# Side-chain swaps in a nanobody against a Sphingomonas hemerythrin-like protein

The target is a hemerythrin-like domain-containing protein from Sphingomonas.

Target sequence: MTPSTCLTRLDEHQATILGILQRGERLLKAPERDAPALARARWELARALLAYQGFKHRELFDPVAASGCPRRAPVARRLKGECEAVGESFRAYVAKWSAVSVLDCWAEYQPAALRLIAQVRDHLARERRETAALLTA

Starting nanobody, numbered sequentially like the target: QVQLVESGGGLVQAGGTLKLSCAASGSTGDFLMMAWYRQAPGKQRELVASILLNVWIYYADSVKGRFTISKDNAENTLYLRMNSLKPEDTAVYYCKAVVEDDDDFDDYWGQGTQVTVSS

This is the structural model for those sequences.
């Protein structure tokens, strides 16, 4: 896969994720507490994050880490570790909020959900910058 | 509708091993999540391990490295292999499934299986 094609596919994955996060944020800030729509957004996010993680590991991090390049391989391994950490944080989040009615715990749930959205947005932005640098250098 | 039946609980000495099973049956959509929870006497029910979208596995910190969750898709059965059991693992263990059916999400719980770890 060429660097240009890789970045285009990365941008497509991130656009999908960012759209889900934007919808989730709107639902969280609405006066109506639409728990079914929030659950749907959460599972859509899970699917999109899983697909994006698979893409990054297969097409970017693993090939670069295996390349033996002394400058690039350590960066790819670090980015892969950060990707795995975000995935673990997300799985813990889903495990917790799938066990309870979010309407019964809204005062705890709403800030936790907004923090997760912010965390994923920050991760995507940093990862996009570092991946672009990795592929163009 | 989905039915979950747990089995494999029992009495075991500390350091021992047990394997729990949760057989899922009935008409359903895709399983978004299958998980093991436990509840000790006088305590709140807590998540032990889960599988999301058949690929993402999560473990509670208290069981990492000792417990292994797995699923046999052909038998539609969720497993929990518990090694190095401690008295603190004594609890009723429950299987949970989350199913997507059209535009709705349904939670199903098993009736539980008792695990008792003697010192």
């Amino acid at each position: 896969m060429t660097p240009s094609t890789c970045l285009t596919r990365l941008d497509e994955h991130q656009a999908t994720i960012l759209g889900i996060l934007q919808r989730g944020e709107r639902l969280l800030k609405a006066p109506e507490r639409d728990a079914p729509a929030l659950a749907r957004a959460r599972w859509e996010l899970a699917r999109a994050l899983l697909a994006y993680q698979g893409f990054k590991h297969r097409e970017l991090f693993d090939p670069v880490a295996a390349s033996g390049c002394p400058r690039r391989a350590p960066v790819a391994r670090r980015l892969k570790g950060e990707c795995e950490a975000v995935g673990e944080s997300f799985r813990a989040y889903v495990a917790k909020w799938s066990a309870v009615s979010v309407l019964d715990c809204w005062a705890e749930y709403q800030p936790a959900a907004l923090r997760l959205i912010a965390q994923v947005r920050d991760h995507l932005a940093r990862e996009r910058r570092e991946t672009a640098a990795l592929l163009t250098a | 509708q989905v039915q979950l039946v747990e089995s494999g609980g029992g009495l075991v000495q500390a350091g021992g091993t047990l394997k729990l099973s949760c057989a899922a049956s009935g008409s359903t959509g895709d399983f978004l999540m299958m998980a093991w929870y436990r509840q000790a006497p006088g305590k709140q029910r807590e998540l032990v391990a889960s599988i999301l979208l058949n690929v993402w596995i999560y473990y509670a910190d208290s069981v990492k490295g000792r417990f292994t969750i797995s699923k046999d898709n052909a038998e539609n059965t969720l497993y929990l292999r518990m090694n190095s059991l401690k008295p603190e693992d004594t609890a009723v263990y429950y299987c949970k499934a989350v199913v997507e059916d059209d535009d709705d999400f349904d939670d199903y719980w098993g009736q539980g299986t008792q695990v008792t770890v003697s010192s």

All structures and outcomes here are computed, and none has been confirmed by experiment.

## 1. W56N

Binder Trp56, in CDR2, rests against the target's Leu49, Leu50, Phe90 and Arg91 and hydrogen-bonds to its Gln53. What happens with asparagine here?

Prediction: The swap is strongly disfavored, and no reliable binding mode emerges. Asparagine can form hydrogen bonds, but is probably too small and polar to cover this largely hydrophobic patch.

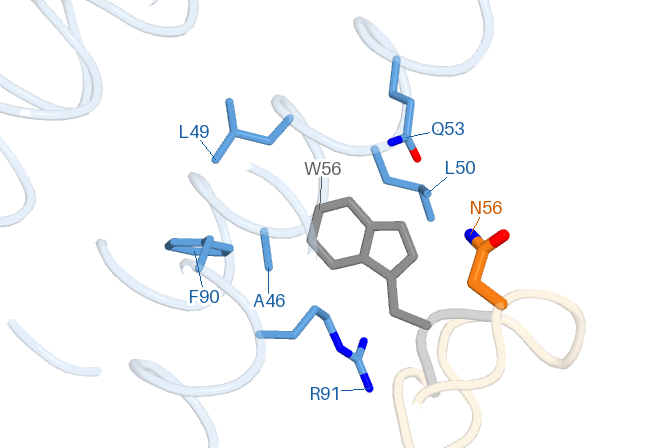
W56N near target Ala46, Leu49, Leu50, Gln53, Phe90 and Arg91, with the old side chain gray, the new one orange and target residues blue. Here and below, any dashes link polar atoms that lie close in one sampled model; the description keeps to bonds found in a majority of the models.

## 2. K96A

In CDR3, binder Lys96 hydrogen-bonds to the backbone of target Ser98. How does alanine compare?

Prediction: It ranks higher, and K96A enters the parent sequence. Ala96 makes no lasting contact with the target. Binder Leu52, Leu53 and Trp56 gain target Arg91, Trp43 and Ala46 respectively, while binder Tyr37 and Tyr58 each lose a contact. The gain may come from this resettling.

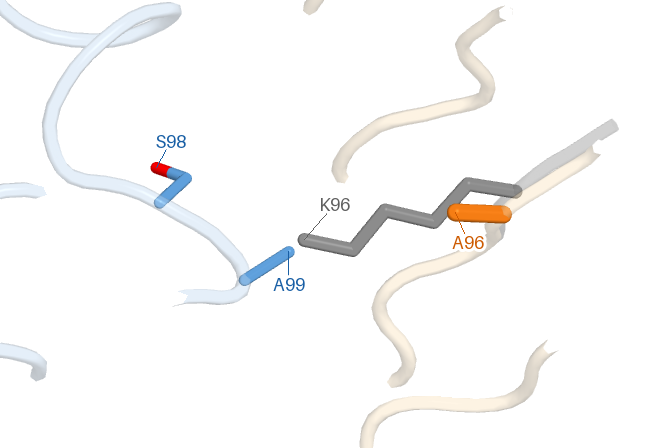
K96A beside target Ser98 and Ala99.

## 3. V98T/E100I

In the parent's CDR3, Val98 touches target Ala99 and Glu100 forms a salt bridge with target Arg47. What do threonine and isoleucine do in their places?

Prediction: The pair brings a large predicted loss and leaves the nanobody's placement uncertain. Isoleucine cannot form the salt bridge, which is a plausible cause, but the two swaps' effects cannot be separated.

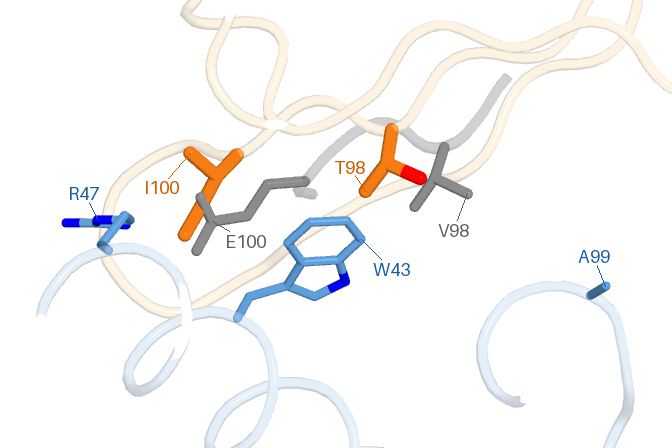
V98T/E100I with target Trp43, Arg47 and Ala99.

## 4. E100D

Binder Glu100 pairs with target Arg47. How does the shorter acid, aspartate, fare?

Prediction: It ranks lower. Asp100 keeps the salt bridge, although binder Tyr58 loses target Ala95. Charge alone seems insufficient, and glutamate's extra reach may let the pair form with less adjustment elsewhere.

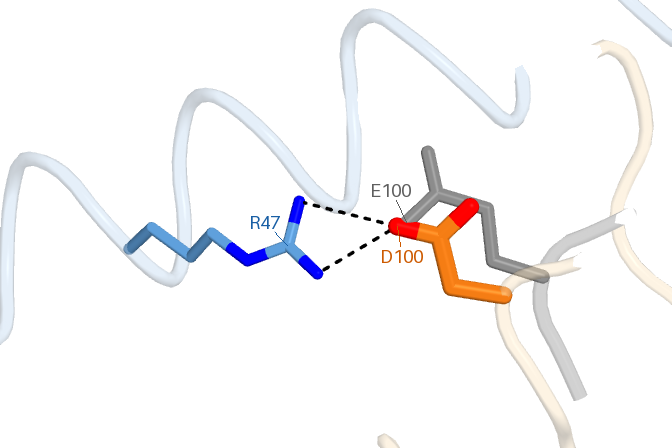
E100D beside target Arg47.

## 5. L52D

Binder Leu52, in CDR2, lies against target Arg91 and Val94. What is the effect of aspartate?

Prediction: The design is much less likely to bind, by the model. Asp52 touches target Trp43 instead and forms no salt bridge with Arg91, while binder Trp56 loses target Leu49. Placing a charge among nonpolar groups probably costs water contacts that nothing replaces.

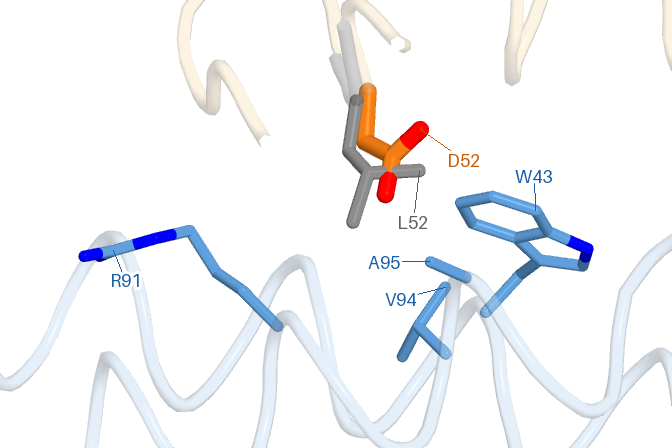
L52D among target Trp43, Arg91, Val94 and Ala95.

## 6. F105A

The ring of binder Phe105, in CDR3, covers target Ala39, Arg40 and Trp43. What follows from trimming it to alanine?

Prediction: The predicted effect is strongly negative. Ala105 only grazes Trp43, and binder Asp103 loses its backbone hydrogen bond to Arg40. The ring likely both buries this stretch of helix and steadies the loop beside it.

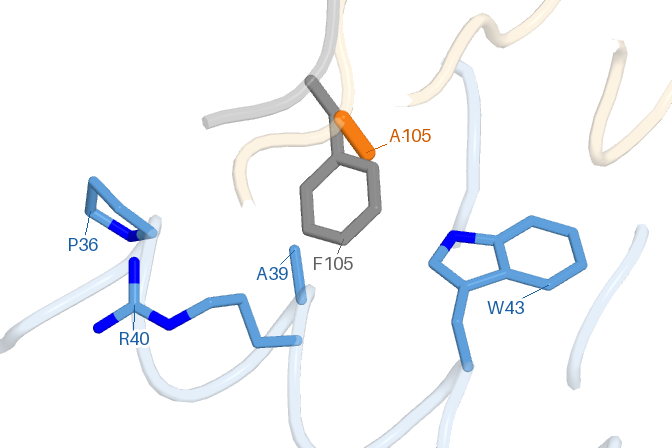
F105A with target Pro36, Ala39, Arg40 and Trp43.

## 7. W56Q

In the current parent, Trp56 contacts target Ala46, Leu49, Leu50, Phe90 and Arg91. How does glutamine perform?

Prediction: Glutamine is disfavored by the calculation. It still reaches Leu50 and Arg91, but gives up Ala46, Leu49 and Phe90. Together with the asparagine result, this suggests that a polar amide cannot replace the broad ring between these target helices.

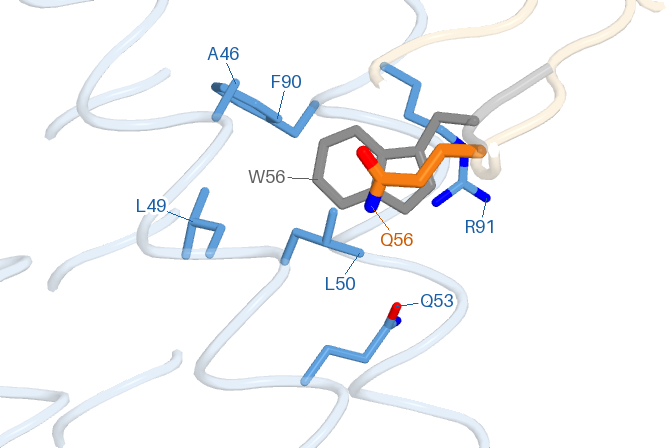
W56Q near target Ala46, Leu49, Leu50, Gln53, Phe90 and Arg91.

## 8. V98E

Binder Val98 sits against target Ala99. What does glutamate do here?

Prediction: The ranking is about unchanged, so the parent keeps valine. Glu98 lies against target Trp43 and hydrogen-bonds to it and to the backbone of Ala99. These bonds may only repay the cost of drawing a charged group out of water.

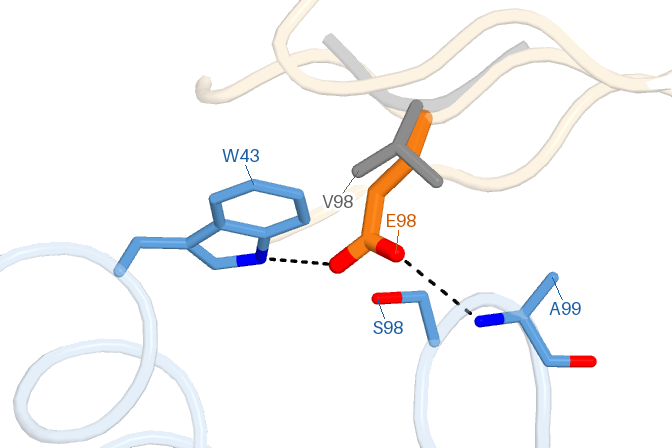
V98E with target Trp43, Ser98 and Ala99.

## 9. L32I/L52Y

Binder Leu32, in CDR1, touches target Trp43, while binder Leu52 meets target Arg91 and Val94. What happens with isoleucine and tyrosine, respectively?

Prediction: The design ranks far lower, with no dependable docked arrangement. Isoleucine branches closer to the backbone and tyrosine is bulkier, so either could spoil a close fit. Neither can be blamed individually.

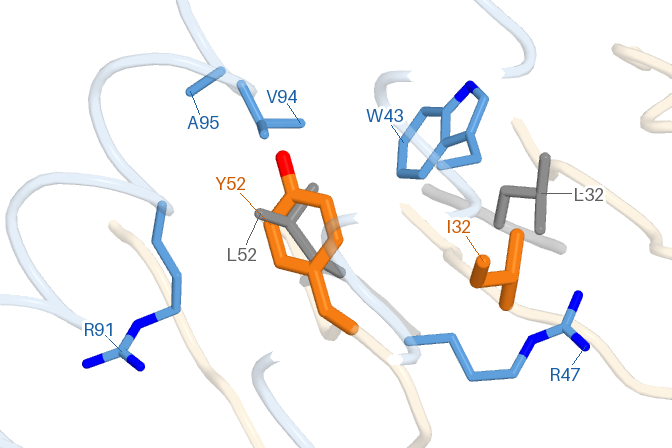
L32I/L52Y with target Trp43, Arg47, Arg91, Val94 and Ala95.

## 10. L32W

Binder Leu32 leans on the ring of target Trp43. How does a tryptophan fare in its place?

Prediction: A large predicted loss follows, and the complex has no trustworthy geometry. Other binder side chains already surround Trp43, so there may be too little room for another large ring.

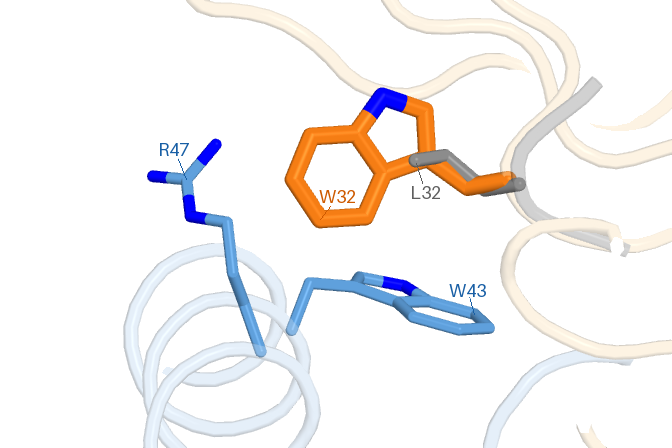
L32W beside target Trp43 and Arg47.

## 11. L53D

Binder Leu53, in CDR2, nestles among target Trp43, Ala46, Arg47 and Leu50. What comes of aspartate at this position?

Prediction: The calculation strongly disfavors it. The nanobody shifts, Asp53 merely brushes Leu50, and binder Leu52 loses target Val94. Despite the nearby Arg47, this site appears to need a nonpolar side chain.

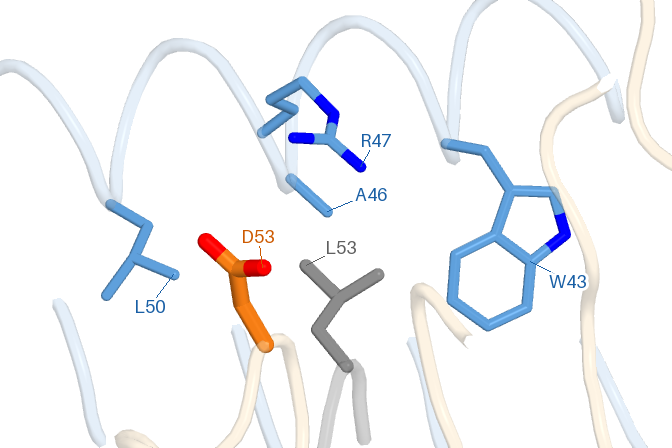
L53D among target Trp43, Ala46, Arg47 and Leu50.

## 12. S50V

Binder Ser50, in CDR2, only skims target Ala95. What difference does valine make?

Prediction: The effect is roughly neutral, and serine stays. Val50 makes firmer contact with Ala95, and binder Tyr37 hydrogen-bonds to that residue's backbone. However, binder Met33, Tyr58 and Val98 each lose a contact, so gains and losses may cancel.

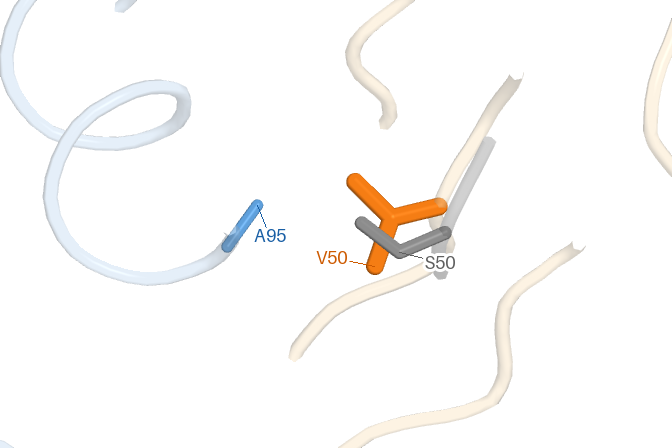
S50V beside target Ala95.

## 13. S50D

Binder Ser50 remains in faint contact with target Ala95. How does aspartate compare?

Prediction: It ranks far lower, and the nanobody finds no convincing position. Since both serine and valine fit, the likely problem is a charge enclosed next to an alanine that cannot balance it.

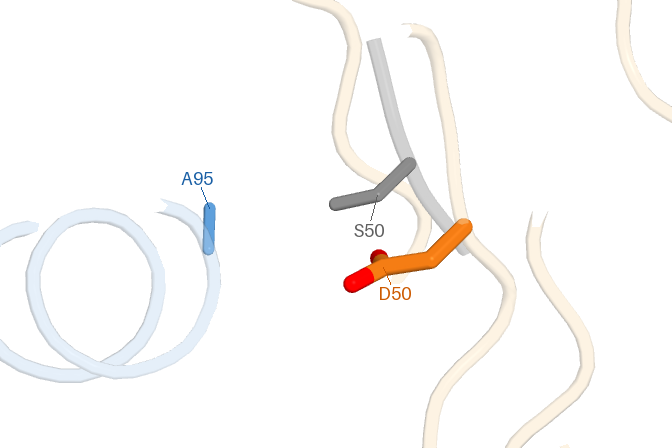
S50D beside target Ala95.

## 14. V55S

Binder Val55, in CDR2, rests on target Leu50. What is the result with serine?

Prediction: The predicted effect is negative. Ser55 hardly reaches Leu50, and contacts around target Ala95 rearrange. Valine's methyl groups probably give that leucine a nonpolar cover that serine cannot supply.

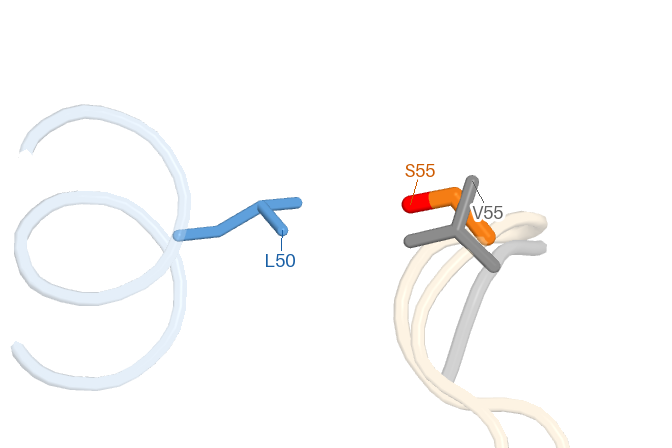
V55S beside target Leu50.

## 15. M33F/Y58L

Binder Met33, in CDR1, touches target Trp43 and Ser98, and binder Tyr58, in CDR2, touches target Ala92 and Ala95. How do phenylalanine and leucine fare in their places?

Prediction: The pair is favored, and both swaps join K96A in the parent sequence. Phe33 keeps Trp43 and Ser98 and adds Val94 and Ala95, while Leu58 lies against Glu88, Arg91 and Ala92. Binder Tyr37 also hydrogen-bonds to the backbone of Ala95. The ring may fill space between the helices as leucine settles further along one of them, but neither swap can be credited alone.

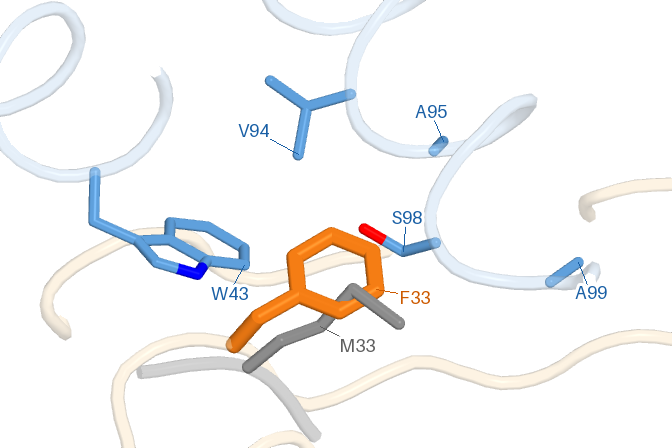
M33F with target Trp43, Val94, Ala95, Ser98 and Ala99.

## 16. A96K

Binder Ala96 has no persistent target contact. What happens when lysine returns, now alongside Phe33 and Leu58?

Prediction: The result is a predicted gain, and lysine is kept. Lys96 lies against target Ser98 and hydrogen-bonds to its backbone, while binder Phe105 loses target Ala39. Because alanine ranked higher in trial 2, lysine's value appears to depend on the residues at 33 and 58. The contacts do not show why, as the starting design has the same hydrogen bond.

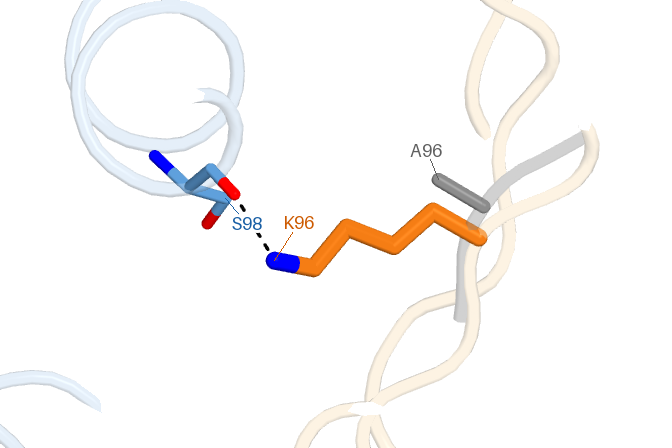
A96K beside target Ser98.

## The resulting design

The best design overall comes from trial 16. It differs from the start only by M33F/Y58L, yet ranks far higher and has a confidently predicted interface.

Final sequence: QVQLVESGGGLVQAGGTLKLSCAASGSTGDFLFMAWYRQAPGKQRELVASILLNVWILYADSVKGRFTISKDNAENTLYLRMNSLKPEDTAVYYCKAVVEDDDDFDDYWGQGTQVTVSS

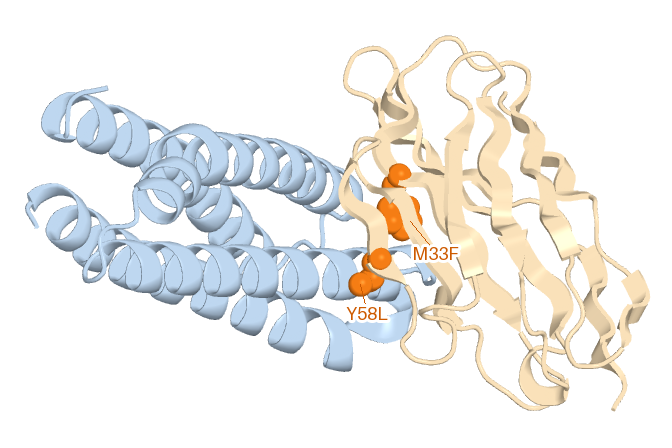
The whole final complex, with the target pale blue, the binder pale orange and the side chains that differ from the start as orange spheres.

## What does this target want from a binder?

The predictions favor close nonpolar coverage of its helices. Binder Trp56 spans target Leu49, Leu50 and Phe90 and hydrogen-bonds to Gln53, supported by the aliphatic Leu52, Leu53 and Val55. Target Trp43 is another focus, surrounded by binder residues that include Leu32, Phe33 and Phe105. A ring is favored over alanine at 105, whereas leucine is favored over tryptophan at 32. Phe33 and Leu58 are favored as a pair.

Among charged binder residues, the calculation prefers glutamate at 100 for target Arg47, and lysine at 96 for the backbone of target Ser98 once Phe33 and Leu58 are present. Binder Lys64 also pairs with target Glu88, though it is untested. Position 50 accepts serine or valine, and position 98 valine or glutamate, with no clear predicted gain from the extra contacts.

The predictions argue against aspartate at binder positions 50, 52 and 53, even with a target arginine nearby, and against smaller polar residues at 55 and 56. They also suggest retesting a swap after other parts of the interface change, since its predicted effect can reverse.